Researcher: How does a binder grip a surface where proline- and glycine-bearing loops offer few side chains to hold, next to helices that mix greasy and polar groups? That is the problem at this site on a cysteine methyltransferase from unclassified Candidatus Saccharibacteria. Our binder is a nanobody, numbered sequentially along its chain.

The target sequence, possibly a single domain: MPNADFRVRVEKIISQLPADKVTTYGDVAALAGSAYASRVVGGIAHYGNPELPWHRLVNRRGGLAVGFPGGPDVQRQLLLQDGIQCIDNKVVNFEDLRWHPNFL

The starting nanobody: QVQLQESGGGLVQAGGSLRLSCAASGSIASMLYMGWYRQAPGKLRELVAAISISGGTYYADSVKGRFTISRDNAKNTVYLQMNSLKAEDTAVYYCNARKIEGGILVDYWGQGTQVTVSS

Here is the predicted structure of the unmutated complex.
Amino acid sequence: MPNADFRVRVEKIISQLPADKVTTYGDVAALAGSAYASRVVGGIAHYGNPELPWHRLVNRRGGLAVGFPGGPDVQRQLLLQDGIQCIDNKVVNFEDLRWHPNFL
Amino acid sequence: QVQLQESGGGLVQAGGSLRLSCAASGSIASMLYMGWYRQAPGKLRELVAAISISGGTYYADSVKGRFTISRDNAKNTVYLQMNSLKAEDTAVYYCNARKIEGGILVDYWGQGTQVTVSS
């Protein structure tokens, strides 16, 4: 189990995610200091503060989460509300929309 | 359109308990999230607890271990059990529901119920 400091760092990183960008479990894990903890990031997202943009967290190929609350179609609809299109549960233009923060 | 009505607020001694209820005018089974926010005078409204359509719960760090959110779909009601209350829990508590309607995320709010914790 990650310690409370890892969860806090993950939540802070997600809070900085721009409205027109997506990120991945692996990218967030690396930014939070444990590059191999991408599954732990998924667990944090599952129980995370719903005011944070967890719907913009996708897998390394831009794929939506099967376990998203209400299913991946709900995640797709939330992404569309942000102007981010998905086809077959994958973000369209994923590599262009993938967030590359400069603060590290 | 869904209406939310809170009840169960009041004055309670520090260390005591209250149970807030939020009755919805329609089904809550399709709500992506049901939650409780609170606002103390001069402060921003903050999320206290939420429960997702999948049953996952979230709690603010300030209330973890003391507050429990639950839902009863048969009664279209969401509860907040508040134990070990502290003076800093004094606030107006608002029920919130979030639903996708026509592809758009919509929030519904109750009118609020006052919780006052005396020492």

Modeller: Every structure and binding outcome here is computed, not measured. Initially, the binder's Tyr33, Leu47, Ala50 and Tyr58 surround target Pro50, while its Ser52 and Ile53 meet Pro69 in another loop. Binder Leu32, Ile100 and Leu105 reach the target helix running through Val74 and Gln81. Each step is compared with the best design so far.

Researcher: Is Y33I+Y58I+I100L bad news for binding?

Modeller: Yes, predicted binding suffers badly. Binder Tyr33 in CDR1 and Tyr58 in CDR2 both lie against target Pro50, and Ile100 in CDR3 against Gln77 and Leu78. The variant has no reliable placement. Aromatic faces suit proline rings, so losing them may matter, but the mutations cannot be separated.

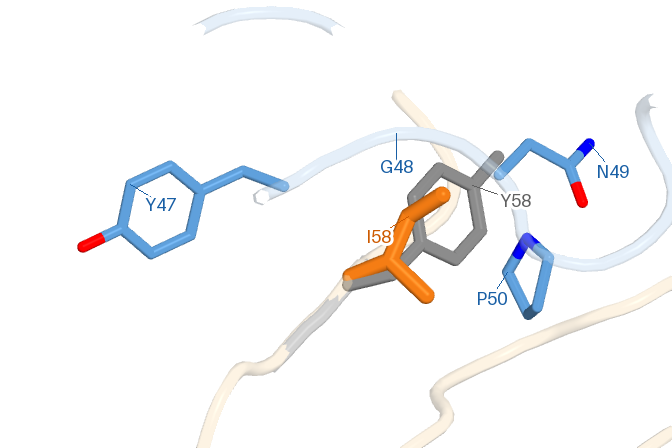
Y58I, overlaid on the earlier pose near target Tyr47 to Pro50, with the old side chain gray, the new one orange and target residues blue. In every panel, a dashed line is a polar contact in that particular model; the description keeps to bonds found in a majority of the models.

Researcher: I'm tempted to drop L32I+I104V. Would that mean missing a better binder?

Modeller: No, it should bind about the same. In CDR1, isoleucine covers target Val74 as leucine does, and binder position 104 only grazes Gln81 either way. We stay with the starting design.

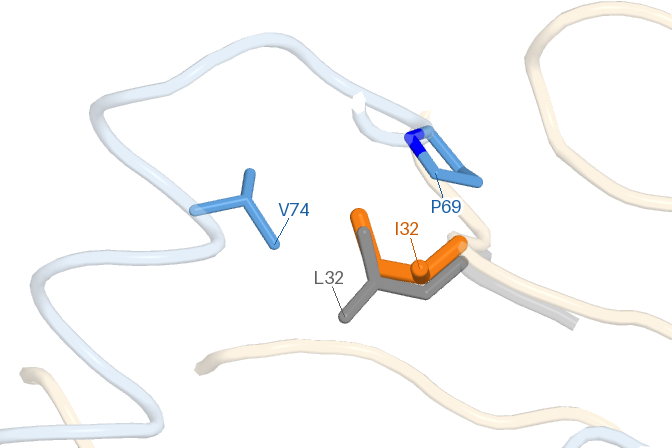
L32I beside target Pro69 and Val74.

Researcher: How would Y58T+L105Y change engagement with the target?

Modeller: It sharply weakens predicted engagement. No dependable pose emerges. Threonine may be too short to replace the binder's Tyr58 along target Gly48 to Pro50, or tyrosine may crowd the spot where CDR3's Leu105 makes a backbone hydrogen bond to Gln81.

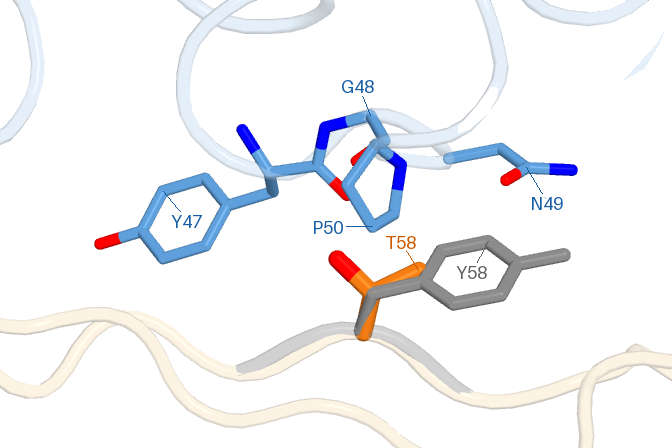
Y58T, overlaid on the earlier pose near target Tyr47 to Pro50.

Researcher: What's Y58H+R98K likely to do to binding?

Modeller: Likely enhance it, making this the best design so far. Binder His58 gives up tyrosine's contact with target Pro50, but stays against Gly48 and Asn49 and hydrogen-bonds to the backbone of Tyr47 and Asn49. In CDR3, Lys98 trades arginine's bond to the Pro50 backbone for a salt bridge with Glu51. Binder Leu47 also shifts from Glu51 to Asn49. Either new polar pairing could explain the gain.

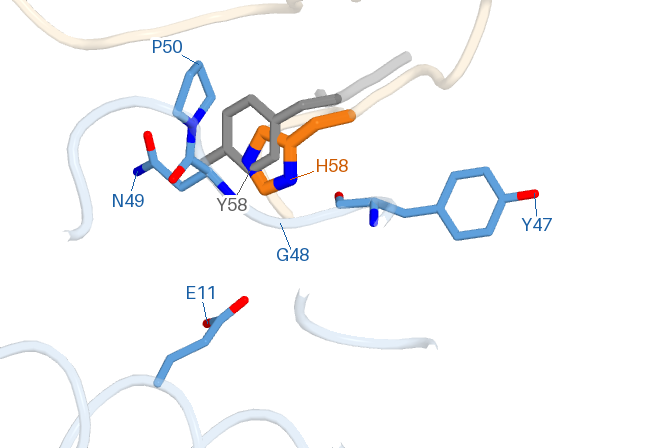
Y58H beside target Glu11 and Tyr47 to Pro50.

Researcher: Assess whether G56S+I100E+L105F is likely to gain or lose affinity.

Modeller: Likely to lose a great deal. The complex no longer settles convincingly. Binder Gly56 only brushes target Tyr47, whereas Ile100 now covers Val74, Gln77 and Leu78, and Leu105 also meets Leu78. Burying glutamate against that greasy patch is a plausible cost, though the other mutations may contribute.

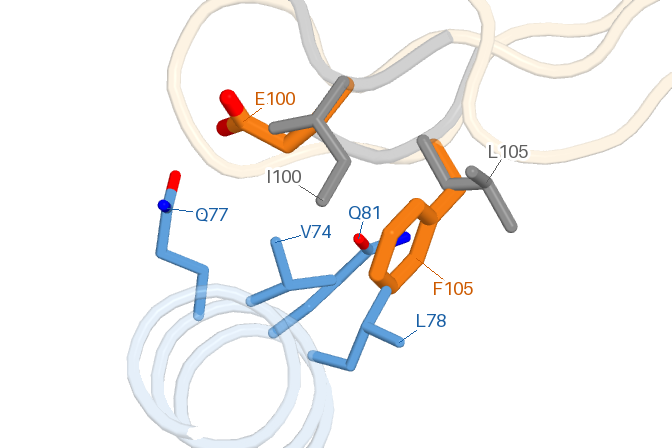
L105F and I100E, overlaid on the earlier pose near target Val74, Gln77, Leu78 and Gln81.

Researcher: Should S54N+T57A be considered a downgrade?

Modeller: No, it is a predicted upgrade, and we carry both forward. In CDR2, Asn54 keeps serine's hydrogen bond to the target's Gly70 backbone and also reaches Pro69. Binder position 57 hardly meets Tyr47 before or after. The longer side chain at 54 is the visible difference, but it is not tested alone.

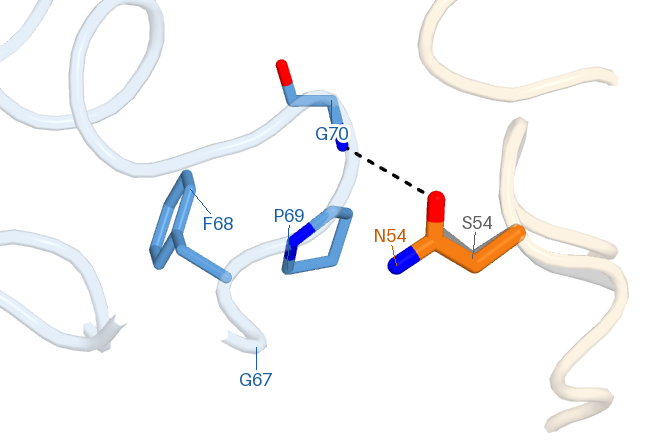
S54N beside target Gly67 to Gly70.

Researcher: Does L32W+I53M+K98D spell trouble for binding?

Modeller: Yes, predicted binding falls steeply. No trustworthy arrangement is found. Aspartate replaces the binder's Lys98, setting a negative charge where target Glu51 had a positive partner. Tryptophan may also overfill Leu32's place against target Pro69 and Val74, while methionine alters Ile53's fit on Pro69.

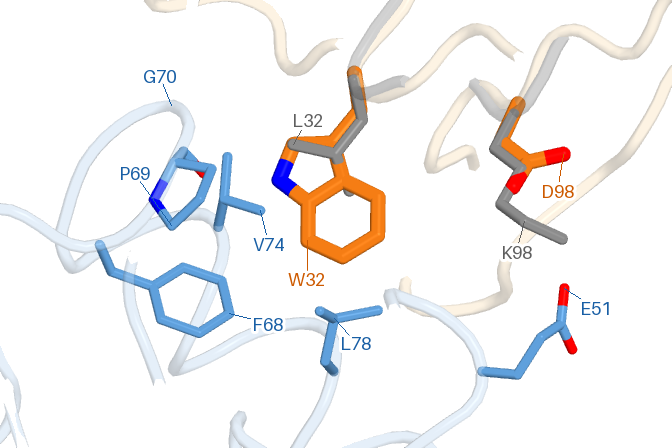
L32W and K98D, overlaid on the earlier pose near target Glu51, Pro69 and Val74.

Researcher: Would skipping S30N+G103N mean missing a better binder?

Modeller: No, skip it; predicted binding declines. Position 30 in CDR1 has no lasting target contact either way. In CDR3, Asn103 rests on target Gln77, which glycine only skims. Binder His58 gains Pro50 while Leu47 loses Asn49. These small shifts do not clearly explain the decline.

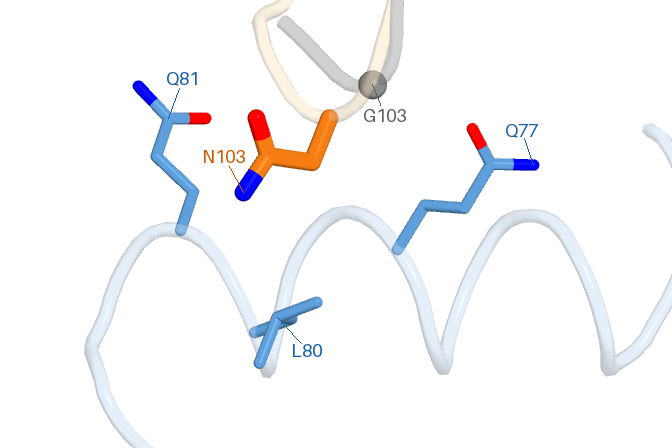
G103N beside target Gln77, Leu80 and Gln81.

Researcher: How would Y33W+G103A+L105D affect engagement?

Modeller: It greatly weakens modelled engagement. Binder Trp33 still meets target Pro50, as His58 now does, and Ala103 adds a backbone hydrogen bond to Gln81. But Asp105 loses leucine's grip on Leu78 and its bond to Gln81. The Lys98 salt bridge and Leu47's contact with target Asn49 also go. The losses probably outweigh the additions.

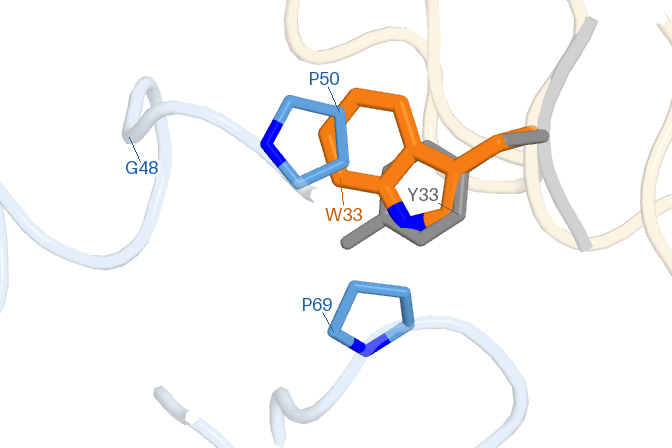
Y33W beside target Gly48, Pro50 and Pro69.

Researcher: What's L32I+G56I likely to do?

Modeller: Likely nothing to binding, so neither is kept. Binder Ile32 preserves the contacts with target Pro69 and Val74, and Ile56 in CDR2 reaches His46 and Tyr47, beyond glycine's range. Binder Tyr33 and His58 gain proline contacts, but Leu47 leaves Asn49 and Asn54 leaves Pro69. The exchanges may cancel.

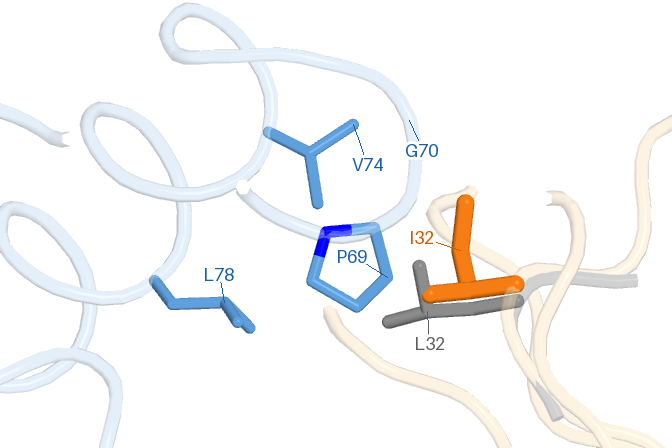
L32I beside target Pro69, Gly70, Val74 and Leu78.

Researcher: Is Y33D+G56D likely to gain or lose affinity?

Modeller: Likely to lose it heavily. The binder finds no convincing position. Aspartate removes Tyr33's ring from target Pro50, and another lands near Tyr47. Carboxylates are costly to take out of water without a partner, which may explain it.

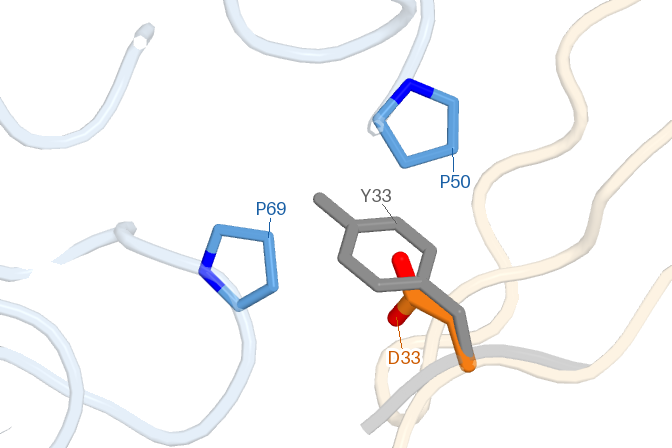
Y33D, overlaid on the earlier pose near target Pro50 and Pro69.

Researcher: Would L32G+S52D count as a downgrade?

Modeller: Yes, a large predicted one. The pose becomes uncertain. Glycine removes the binder side chain spanning target Pro69 and Val74, while aspartate puts charge where Ser52 meets the nonpolar Pro69 ring. Either could be responsible.

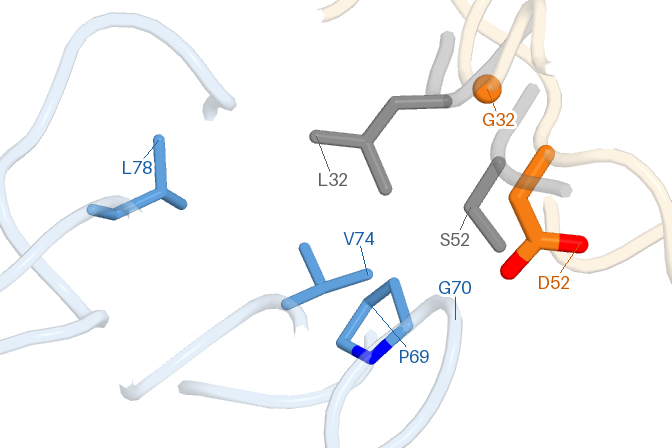
L32G and S52D, overlaid on the earlier pose near target Pro69, Gly70, Val74 and Leu78.

Researcher: Is I53M+N54D bad news?

Modeller: Yes, predicted binding suffers. Binder Met53 lies against target Gly70 instead of Pro69. Asp54 retains asparagine's Pro69 contact and bond to the Gly70 backbone, but adds charge. The cost may lie in that charge or in less cover for the proline.

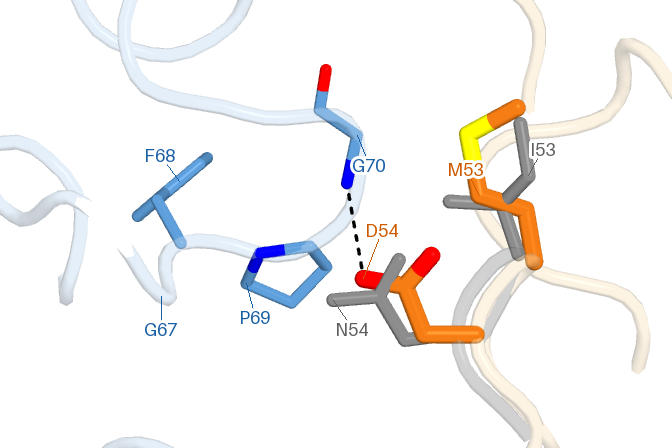
N54D and I53M beside target Gly67 to Gly70.

Researcher: If I set S52H+I100L aside, am I missing a better binder?

Modeller: No, predicted binding declines steeply. Binder Leu100 keeps target Val74 and Leu78 and adds Gln77. His52, however, leaves Pro69 for Tyr47 and the Gly48 backbone. Binder Leu32 and Asn54 lose Pro69 too, and Asn54 bonds to His46 instead of Gly70. The bulky ring seems to pull CDR2 away from that target loop.

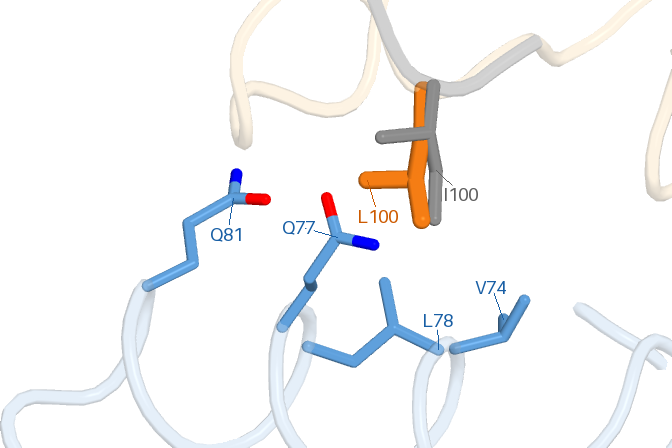
I100L beside target Val74, Gln77, Leu78 and Gln81.

Researcher: How would S52N+I100L+G103N change engagement?

Modeller: It strengthens predicted engagement and becomes the best design so far. Binder Asn52 stays on target Pro69 while adding a hydrogen bond to the His46 backbone, although Asn54 slips off Pro69. Leu100 adds Gln77, and Asn103 settles against Gln77 and Leu80. Both CDR3 mutations also appear in poorer variants, which points toward Asn52 or the combination without proving either.

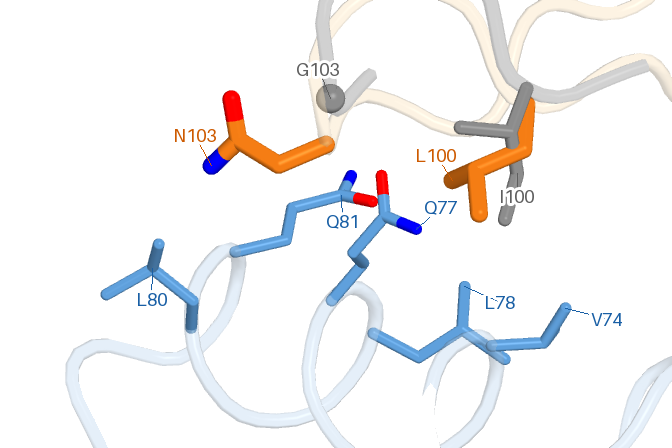
I100L and G103N beside target Val74, Gln77, Leu78, Leu80 and Gln81.

Researcher: What should we expect from N54R+H58Y+N103A?

Modeller: Likely much weaker binding. Binder Arg54 swaps the target's Gly70 backbone for that of Val66 and Phe68, and touches His46, Gly67 and Pro69. Tyr58 regains Pro50 but forfeits histidine's backbone bonds, and Ala103 loses Leu80 and scarcely reaches Gln77. The Lys98 salt bridge goes, as do the contacts of binder Leu32 and Leu47 with Pro69 and Asn49, respectively. Arginine's reach apparently cannot compensate.

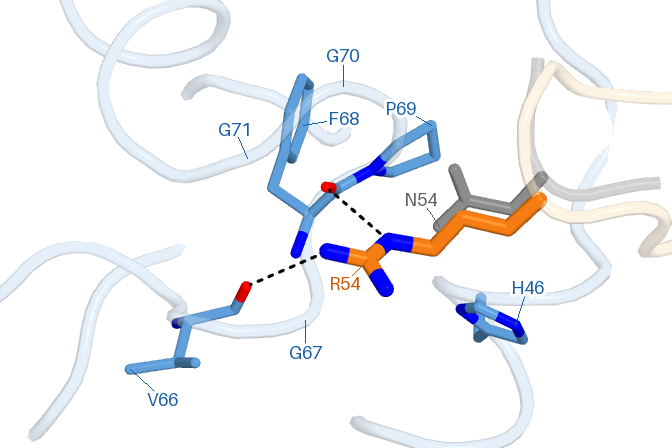
N54R beside target His46 and Val66 to Gly71.

Researcher: Assess whether S30N+E101V+G102S gains or loses affinity.

Modeller: Likely neither; affinity probably holds. These CDR1 and CDR3 positions make no persistent contact with the target before or after, which fits the outcome. None is carried forward.

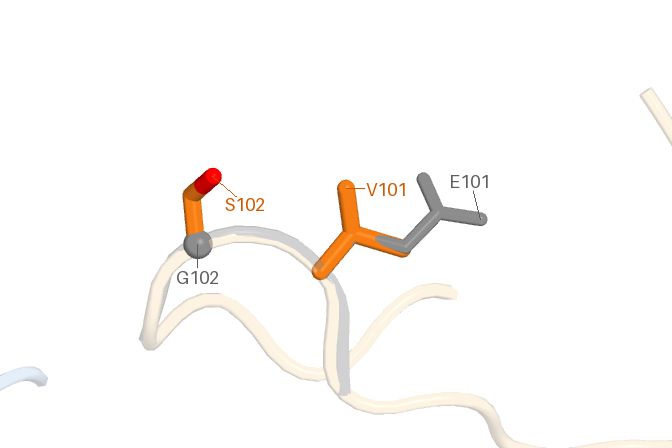
G102S and E101V, with no target residue close enough to draw.

Researcher: Should we consider S30N+G56I a downgrade?

Modeller: Yes, in the prediction. Binder Asn30 stays clear, Ile56 again meets target His46 and Tyr47, and His58 gains Pro50. But binder Asn52 loses its bond to the His46 backbone, Leu32 loses Pro69 and Leu47 loses Asn49. G56I appears in a neutral step before Asn52 is present, so the two may compete for space around His46.

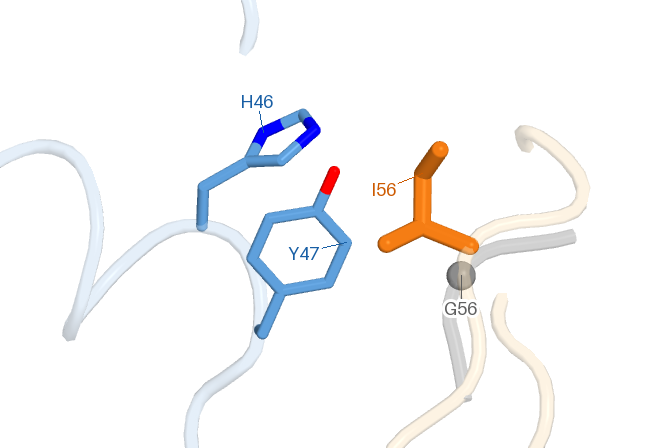
G56I beside target His46 and Tyr47.

Researcher: Which design comes out best overall?

Modeller: The one carrying S52N+S54N+T57A+Y58H+R98K+I100L+G103N. It has a confidently modelled interface and is predicted to bind far better than the start.

Its sequence: QVQLQESGGGLVQAGGSLRLSCAASGSIASMLYMGWYRQAPGKLRELVAAININGGAHYADSVKGRFTISRDNAKNTVYLQMNSLKAEDTAVYYCNAKKLEGNILVDYWGQGTQVTVSS

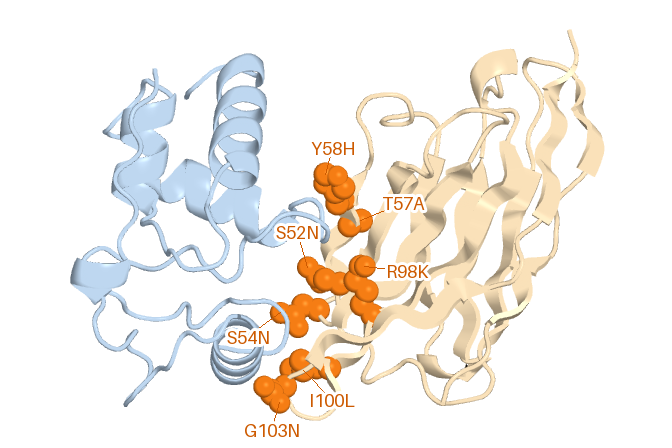
The final complex, with the target pale blue, the binder pale orange and side chains that differ from the start as orange spheres.

Researcher: What does this target want from a binder?

Modeller: The predictions favor modestly sized, neutral polar side chains that reach its backbone: binder Asn52 to target His46, Asn54 to Gly70, and His58 to Tyr47 and Asn49. They also favor covered prolines, with binder Tyr33, Leu47 and Ala50 around Pro50, and Ile53 and a leucine or isoleucine at 32 against Pro69.

On the target helix, the favored arrangement puts aliphatic binder residues at 100 and 105 over Leu78, with Asn103 beside Gln77 and Leu80. Charge works where it has a partner: binder Lys98 joins Tyr37 at target Glu51, and binder Asp61 pairs with Arg7, though the nanobody's Lys64 sits near that same positive charge.

Since the mutations come in groups, individual preferences remain inferences. The predictions argue against new acidic residues at the interface, losing the ring at 33 or 58, and bulk at 52, 54 or 56 that disturbs existing backbone hydrogen bonds.